# Side-chain swaps in a minibinder against a Lactiplantibacillus bacteriocin immunity protein

A tyrosine on one helix of the target, a bacteriocin immunity protein from Lactiplantibacillus, offers its aromatic ring to an 80-residue minibinder. The surrounding site is mostly helical, mixing methionines and aliphatic side chains with polar and charged groups. All structures and binding outcomes described here are computer predictions, with no measurements behind them.

Target sequence: MTDNEETTLKATLMQQMSAAYDDPKVMADPELKAILVTAATGLNSDDQTYTAVVSELSHSISEYYVGHGHHKVPESFSAIYHQIQADVEAGKLDDSVLRQQEWSGLMFGPIMF

Starting binder sequence: SSERVKKFRKALDEAGDNPLAIFGTIQQFVNAIKAENGGELDEELEEIKSLLSNVDLADIDDKAAELRKKARKYLKKLES

Co-folded model of the target and the binder:
């Protein structure tokens, strides 16, 4: 992955997270807001790689799904997760971003929203 | 350049009160200035960058308002 491609991926993710922050369902849920703020801070930090931020973000979304059920996940968060899956399928992200959740004792395979 | 300054000002206005939109816009601006200046930022932009890296949910609205104010002040400096 090139520096220009990573910059584009970060910008797209920030835009999606910004849209999610305006979602009334997200605004009403401190847990969902915290997930977004943690990821945004990571993207703005020099201390974390893009892959590390996305891995933690996808893990947090998966944990929310497991704890609350798929119908409680706002569409704005589903869109973020689907974009991560698409980036992995396109070879822009290592598929370990999604596999680590299976190996942490969560579900087999990616979460389908 | 004057055109880039206008673009960032417009984007910052369009971000409204959305903290993540404000953060993303300002980070793009800081990155653009850094790239133009060979990786260097002046003291005011370093302060802005530091604020972007240290945000939590408890003070996010106050931090976004502070960052917007500092960014607008810096943009005015570039326009003068």
């Amino acid at each position: 992955m090139t520096d220009n491609e990573e910059t584009t991926l970060k910008a797209t993710l920030m835009q999606q997270m910004s849209a999610a922050y305006d979602d009334p369902k997200v605004m009403a849920d401190p847990e969902l807001k915290a997930i977004l703020v943690t990821a945004a801070t990571g993207l703005n930090s020099d201390d974390q790689t893009y892959t590390a931020v996305v891995s933690e973000l996808s893990h947090s979304i998966s944990e929310y799904y497991v704890g609350h059920g798929h119908h409680k996940v706002p569409e704005s968060f589903s869109a973020i997760y689907h974009q991560i899956q698409a980036d992995v399928e396109a070879g822009k992200l290592d598929d370990s971003v999604l596999r680590q959740q299976e190996w942490s004792g969560l579900m087999f395979g990616p979460i389908m929203f | 350049s004057s055109e880039r300054v206008k673009k960032f000002r417009k984007a910052l206005d369009e971000a409204g009160d959305n903290p993540l939109a404000i953060f993303g816009t300002i980070q793009q601006f800081v990155n653009a200035i850094k790239a133009e200046n060979g990786g260097e930022l002046d003291e005011e932009l370093e302060e802005i960058k530091s604020l972007l890296s240290n945000v939590d949910l408890a003070d996010i609205d106050d931090k976004a308002a502070e960052l917007r104010k500092k960014a607008r002040k810096y943009l005015k400096k570039l326009e003068s």

The starting binder is the first lead, and each design is made from and compared with the current lead. Initially, binder L20 on helix 2 lies against target M17, S18, Y21, L36 and A40. Nearby, binder N18 hydrogen-bonds to target D22 and the backbone of target S18.

## L20V and Q27L

With L20V and Q27L, the binder may well bind the target less avidly, the model predicts. Binder V20 still meets target M17, S18 and Y21 but loses L36 and A40, suggesting that valine is too short to span this hydrophobic patch. Further along helix 2, binder L27 rests on target N44 as the glutamine does, though it cannot hydrogen-bond to that amide. Neither swap is tested alone, and both are set aside.

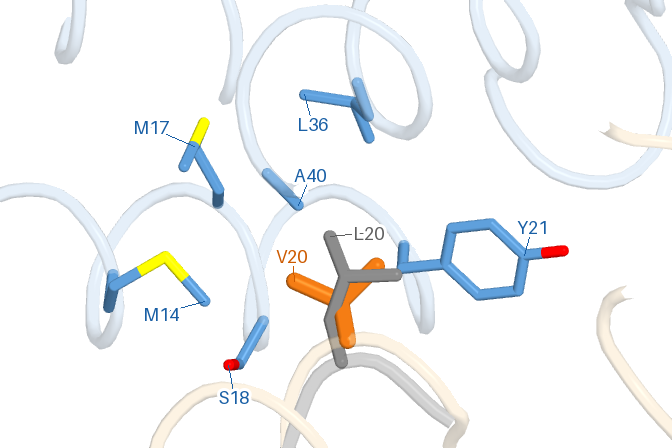
L20V near target M17, S18, Y21, L36 and A40, with the old side chain gray, the new one orange and target residues blue. Dashes in these pictures mark polar contacts in a single prediction; a bond that most other predictions lack is treated as absent in the text.

## A21K and L57F

Engineered into the current lead, A21K and L57F are predicted to loosen binding greatly. In the lead, the backbone of binder A21 hydrogen-bonds to target S18, and binder loop residue L57 lies on target K33 and A34. Either larger side chain could crowd the interface, but the variant has no reliable bound structure in which to check this.

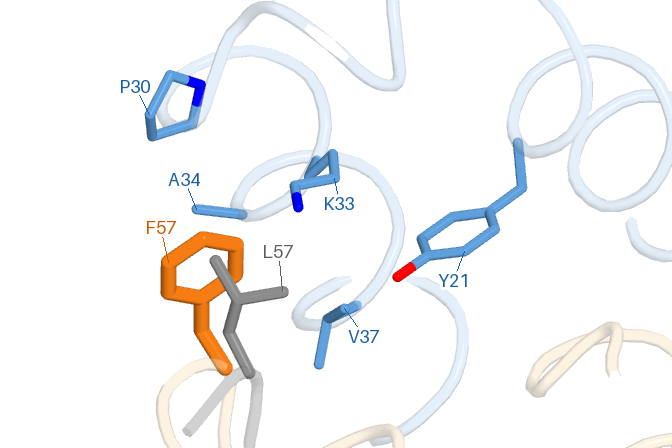
L57F beside target Y21, P30, K33, A34 and V37.

## L20A

L20A is predicted to be highly detrimental to binding relative to the current lead. The model can no longer place the binder with confidence. Alanine removes most of the side chain that bridges target M17 and Y21 on one helix to L36 and A40 on another. As a lone swap, it implies that the interface depends heavily on filling this space.

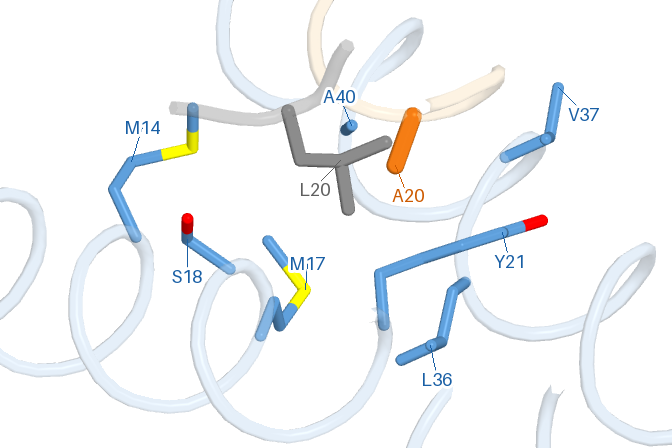
L20A amid target M17, S18, Y21, L36 and A40.

## N18Q and D56W

With N18Q and D56W, the binder is expected to bind far less avidly. No dependable complex emerges. Glutamine's extra methylene could misalign the hydrogen bonds that binder N18 makes to target S18 and D22. Tryptophan, meanwhile, puts a large ring where binder loop residue D56 only grazes target V37. Their effects cannot be separated.

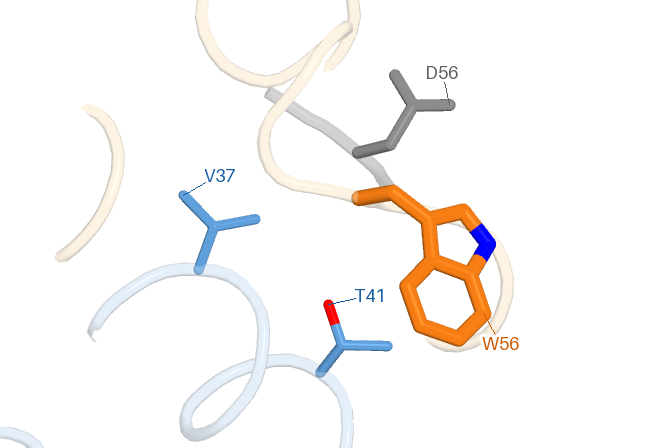
D56W near target V37 and T41, with the variant overlaid on the earlier design's pose.

## L20M and A21K

Introduced together, L20M and A21K sharply weaken predicted binding. Methionine keeps the hydrophobic character of binder L20 but is longer and more flexible, while lysine adds bulk and charge beside target S18. Both designs containing A21K lack a credible pose, which casts suspicion on that swap without isolating it.

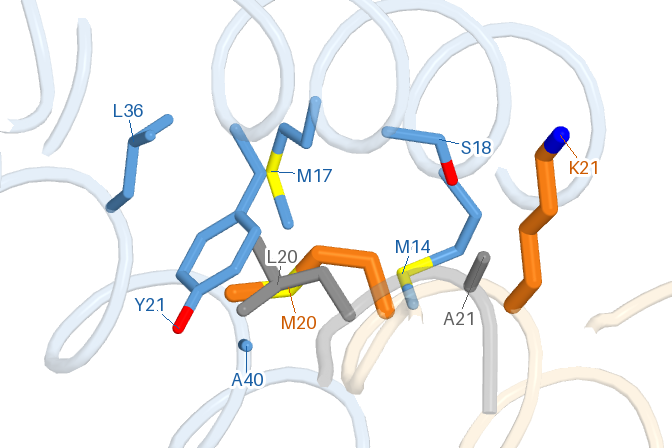
L20M and A21K near target M14, M17, S18, Y21 and L36.

## L20Q and D56P

L20Q with D56P is likely detrimental to binding, according to the model. Binder Q20 still reaches target M17, Y21, L36 and A40, but brings a polar amide into largely nonpolar surroundings. Binder P56 brushes target A34, whereas the aspartate brushes V37.

The binder also shifts, gaining contacts from its F23 to target V37 and from its Q27 to target T41 and S45. Binder N18 and A21 lose their hydrogen bonds to the target, which may outweigh that added packing.

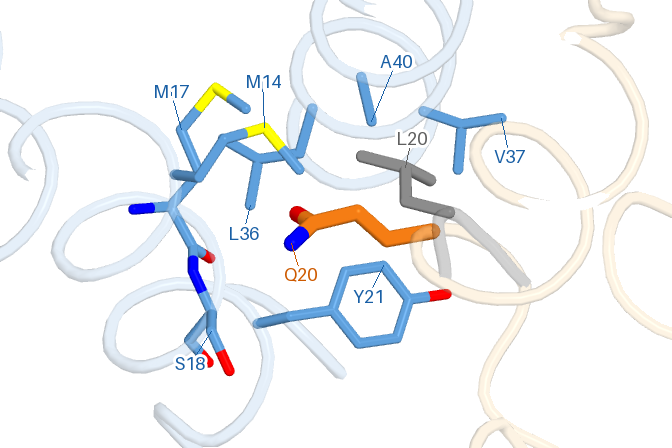
L20Q among target M17, Y21, L36 and A40, with the old binder superposed on the new pose.

## L20M and L52N

With L20M and L52N, the binder is predicted to bind much less avidly. Binder M20 keeps all the leucine's packing partners and adds target V37. On helix 3, binder N52 makes a backbone hydrogen bond to target N44 in place of the leucine's packing. Binder I60 loses target Y21 and V37, and binder A21 loses its bond to target S18. These mixed changes do not readily explain so large a drop, and the current lead stands.

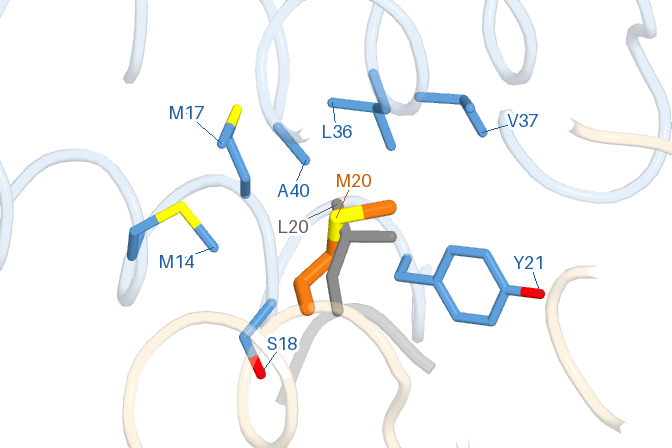
L20M near target M17, Y21, L36, V37 and A40.

## G24F and N31D

Engineered into the current lead, G24F and N31D tighten predicted binding. Binder G24, on helix 2, has no side chain and scarcely reaches target M14. The phenylalanine ring settles against target M14, M17, A40 and L43, covering a hydrophobic surface beside the one that binder L20 occupies. That leucine gives up its contacts with target S18.

Binder residue 31 makes no lasting contact as either asparagine or aspartate, so the ring is the more plausible source of the gain. Both swaps carry forward into the new lead.

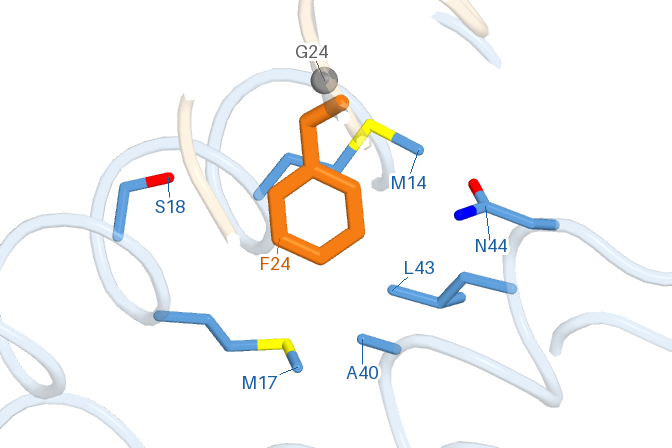
G24F beside target M14, M17, A40 and L43.

## L20I

L20I is expected to be detrimental to binding relative to the current lead. Binder I20 keeps target M17 and Y21 and picks up S18 and V37, but loses L36. The backbone hydrogen bond from binder A21 to target S18 also disappears. Isoleucine has the same volume as leucine but branches nearer the backbone, so shape appears to matter here as well as hydrophobicity.

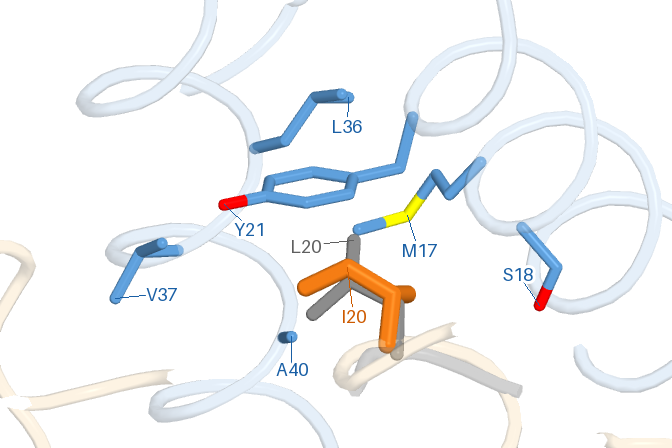
L20I among target M17, S18, Y21, L36 and V37.

## F24Q and K34H

With F24Q and K34H, the binder may well bind far less avidly, the model indicates. Binder Q24 retains only target M14, losing M17, A40 and L43, as might be expected when a polar chain replaces a broad nonpolar ring. Binder K34 only skirts target D46, and the histidine makes no persistent contact. The lost ring packing is the likelier cause, though the weaker positive charge may contribute.

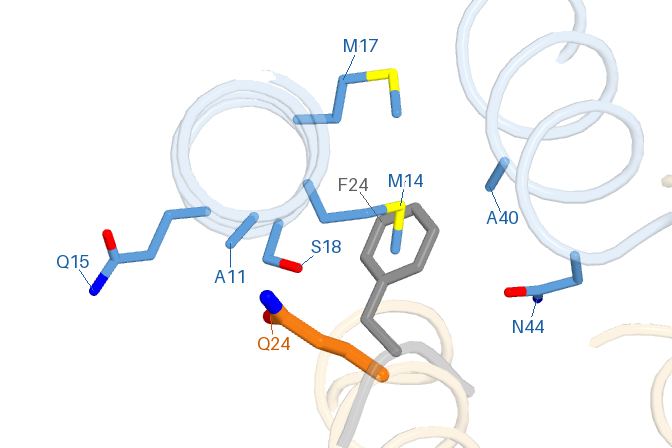
F24Q near target M14, M17, A40 and N44.

## K49R and L52I

Built into the current lead, K49R and L52I leave predicted binding about the same. On helix 3, binder R49 keeps the lysine's salt bridge to target D46, consistent with either cation serving. Binder I52 sits more fully against target N44 than the leucine does, while binder I60 loses target Y21. Neither swap is retained.

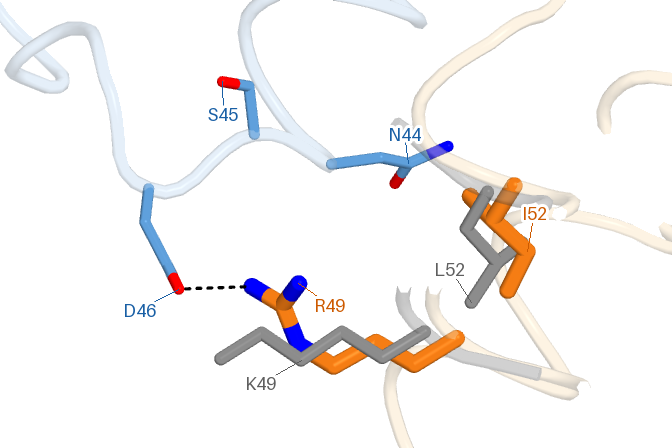
K49R and L52I beside target N44, S45 and D46.

## Q27N

Q27N is predicted to be beneficial for binding relative to the current lead. Binder Q27 simply rests on target N44, whereas the asparagine both packs there and forms a hydrogen bond. The shorter side chain seems to position its amide better. Binder F24 also reaches target N44, while binder N18 loses its packing on target D22. This design becomes the current lead.

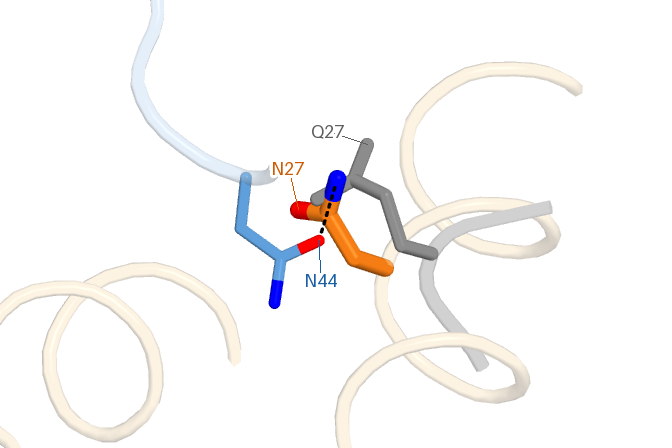
Q27N next to target N44.

## L57Y

With L57Y, the binder is expected to bind less avidly. In the binder's loop, the tyrosine keeps target A34 but exchanges K33 for V37, and binder F24 loses target N44. A rigid ring may fit this stretch of helix less well than leucine. That would also fit the earlier design containing L57F, although a second swap clouds that comparison.

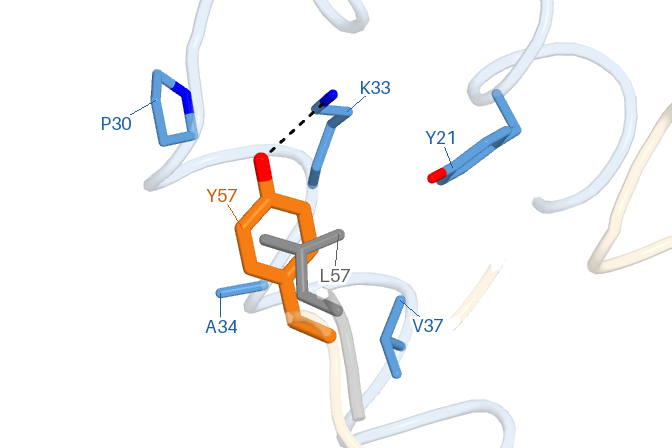
L57Y near target K33, A34 and V37.

## P19M and I60Y

Engineered into the current lead, P19M and I60Y greatly loosen predicted binding. Both binder positions still meet target Y21. Binder Y60, on helix 4, and binder L57 gain target V37, and binder D61 gains a hydrogen bond to target Y21. Only the bond from binder A21 to target S18 is lost, so the contacts explain the drop poorly. Removing a rigid proline at the start of helix 2, or crowding target Y21, may be responsible.

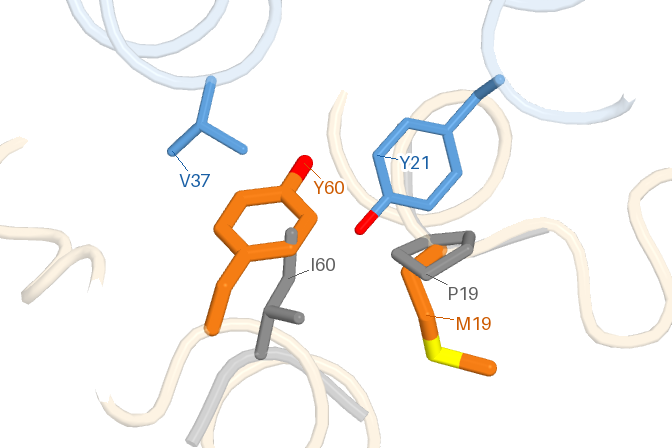
I60Y and P19M near target Y21 and V37.

## N18L and P19M

N18L with P19M is predicted to be severely detrimental to binding. The model finds no trustworthy arrangement of the two proteins. A leucine side chain cannot replace the hydrogen bonds from binder N18 to target S18 and D22. The binder proline against target Y21 is also removed again, so either swap could account for the result.

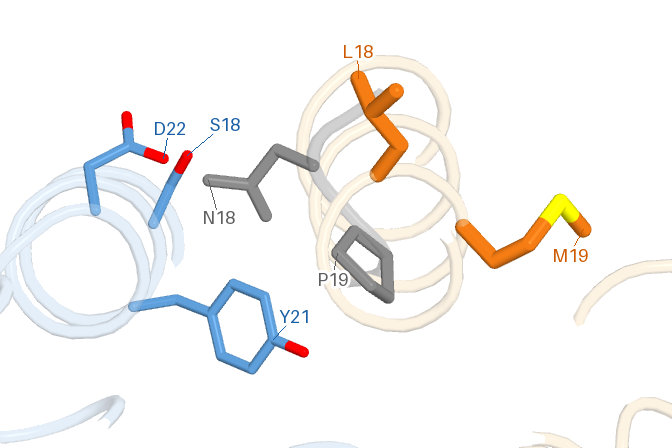
N18L and P19M near target S18, Y21 and D22.

## L20K and F24A

With L20K and F24A, the binder is modelled as binding far less avidly. Its position on the target becomes uncertain. Lysine brings a charge to the patch formed by target M17, Y21, L36 and A40, while alanine removes the ring covering target M14 and L43. Altering both hydrophobic anchors probably leaves too little to hold helix 2 in place.

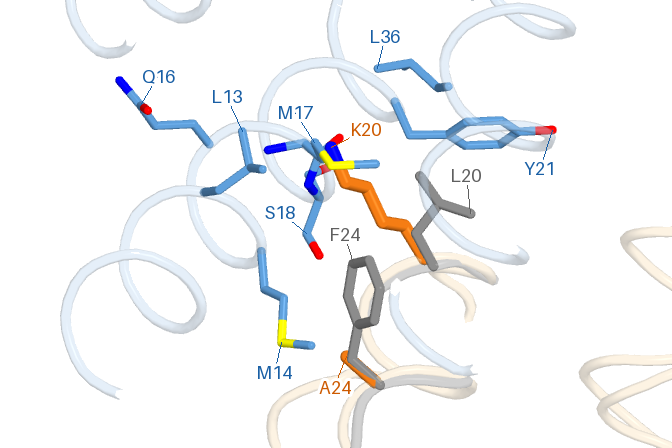
L20K and F24A near target M14, M17, Y21 and L36, with the variant overlaid on the earlier design's pose.

## D59N and I60V

Added to the current lead, D59N and I60V tighten predicted binding. Binder loop residue 59 has no stable contact before or after. Binder I60 lies against target Y21, whereas the smaller valine only brushes Y21 and V37, and binder L57 now reaches target P30. Reduced bulk may let the loop settle, or losing a negative charge may help, but the contacts do not decide the matter. Both swaps are kept.

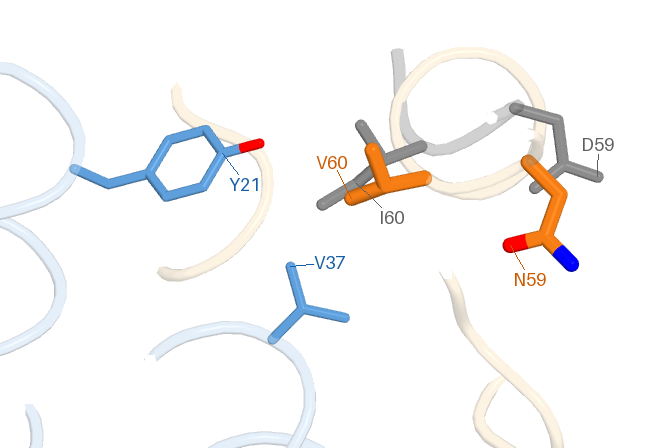
I60V and D59N near target Y21 and V37.

## The final design

The best design overall carries G24F, Q27N, N31D, D59N and I60V. It has a confidently modelled interface and is predicted to bind far better than the starting binder.

Final binder sequence: SSERVKKFRKALDEAGDNPLAIFFTINQFVDAIKAENGGELDEELEEIKSLLSNVDLANVDDKAAELRKKARKYLKKLES

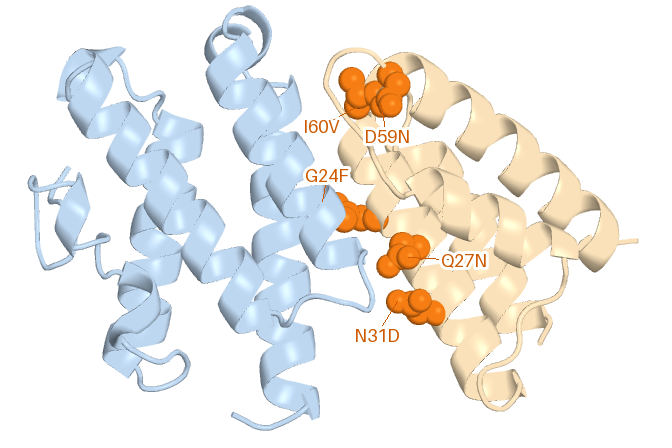
The final complex, with the target pale blue, the binder pale orange and side chains that differ from the start as orange spheres.

## What this target wants from a binder

The predictions favor two hydrophobic anchors on binder helix 2. Binder L20 spans target M17, Y21, L36 and A40, and binder F24 covers target M14, M17, A40, L43 and N44. Every design replacing either fares worse, though only L20A and L20I test a replacement alone.

Short amides are favored on either side, with binder N18 hydrogen-bonding to target S18 and D22, and binder N27 to target N44. Target D46 suits cations, forming salt bridges with binder K34 and K49, and arginine appears acceptable at binder position 49. Binder D31 places a like charge near target D46, so its retention is no evidence that it helps.

Around the edge, the predictions favor modest nonpolar side chains: binder P19 on target Y21, binder V55 on target V37, and binder L57 on target P30, K33 and A34. They argue against small or polar residues at the anchors and against tyrosine at binder position 57. More tentatively, since these swaps come only in pairs, they disfavor lysine at binder position 21, bulky rings at 56 and 60, and replacing the binder's N18 or P19.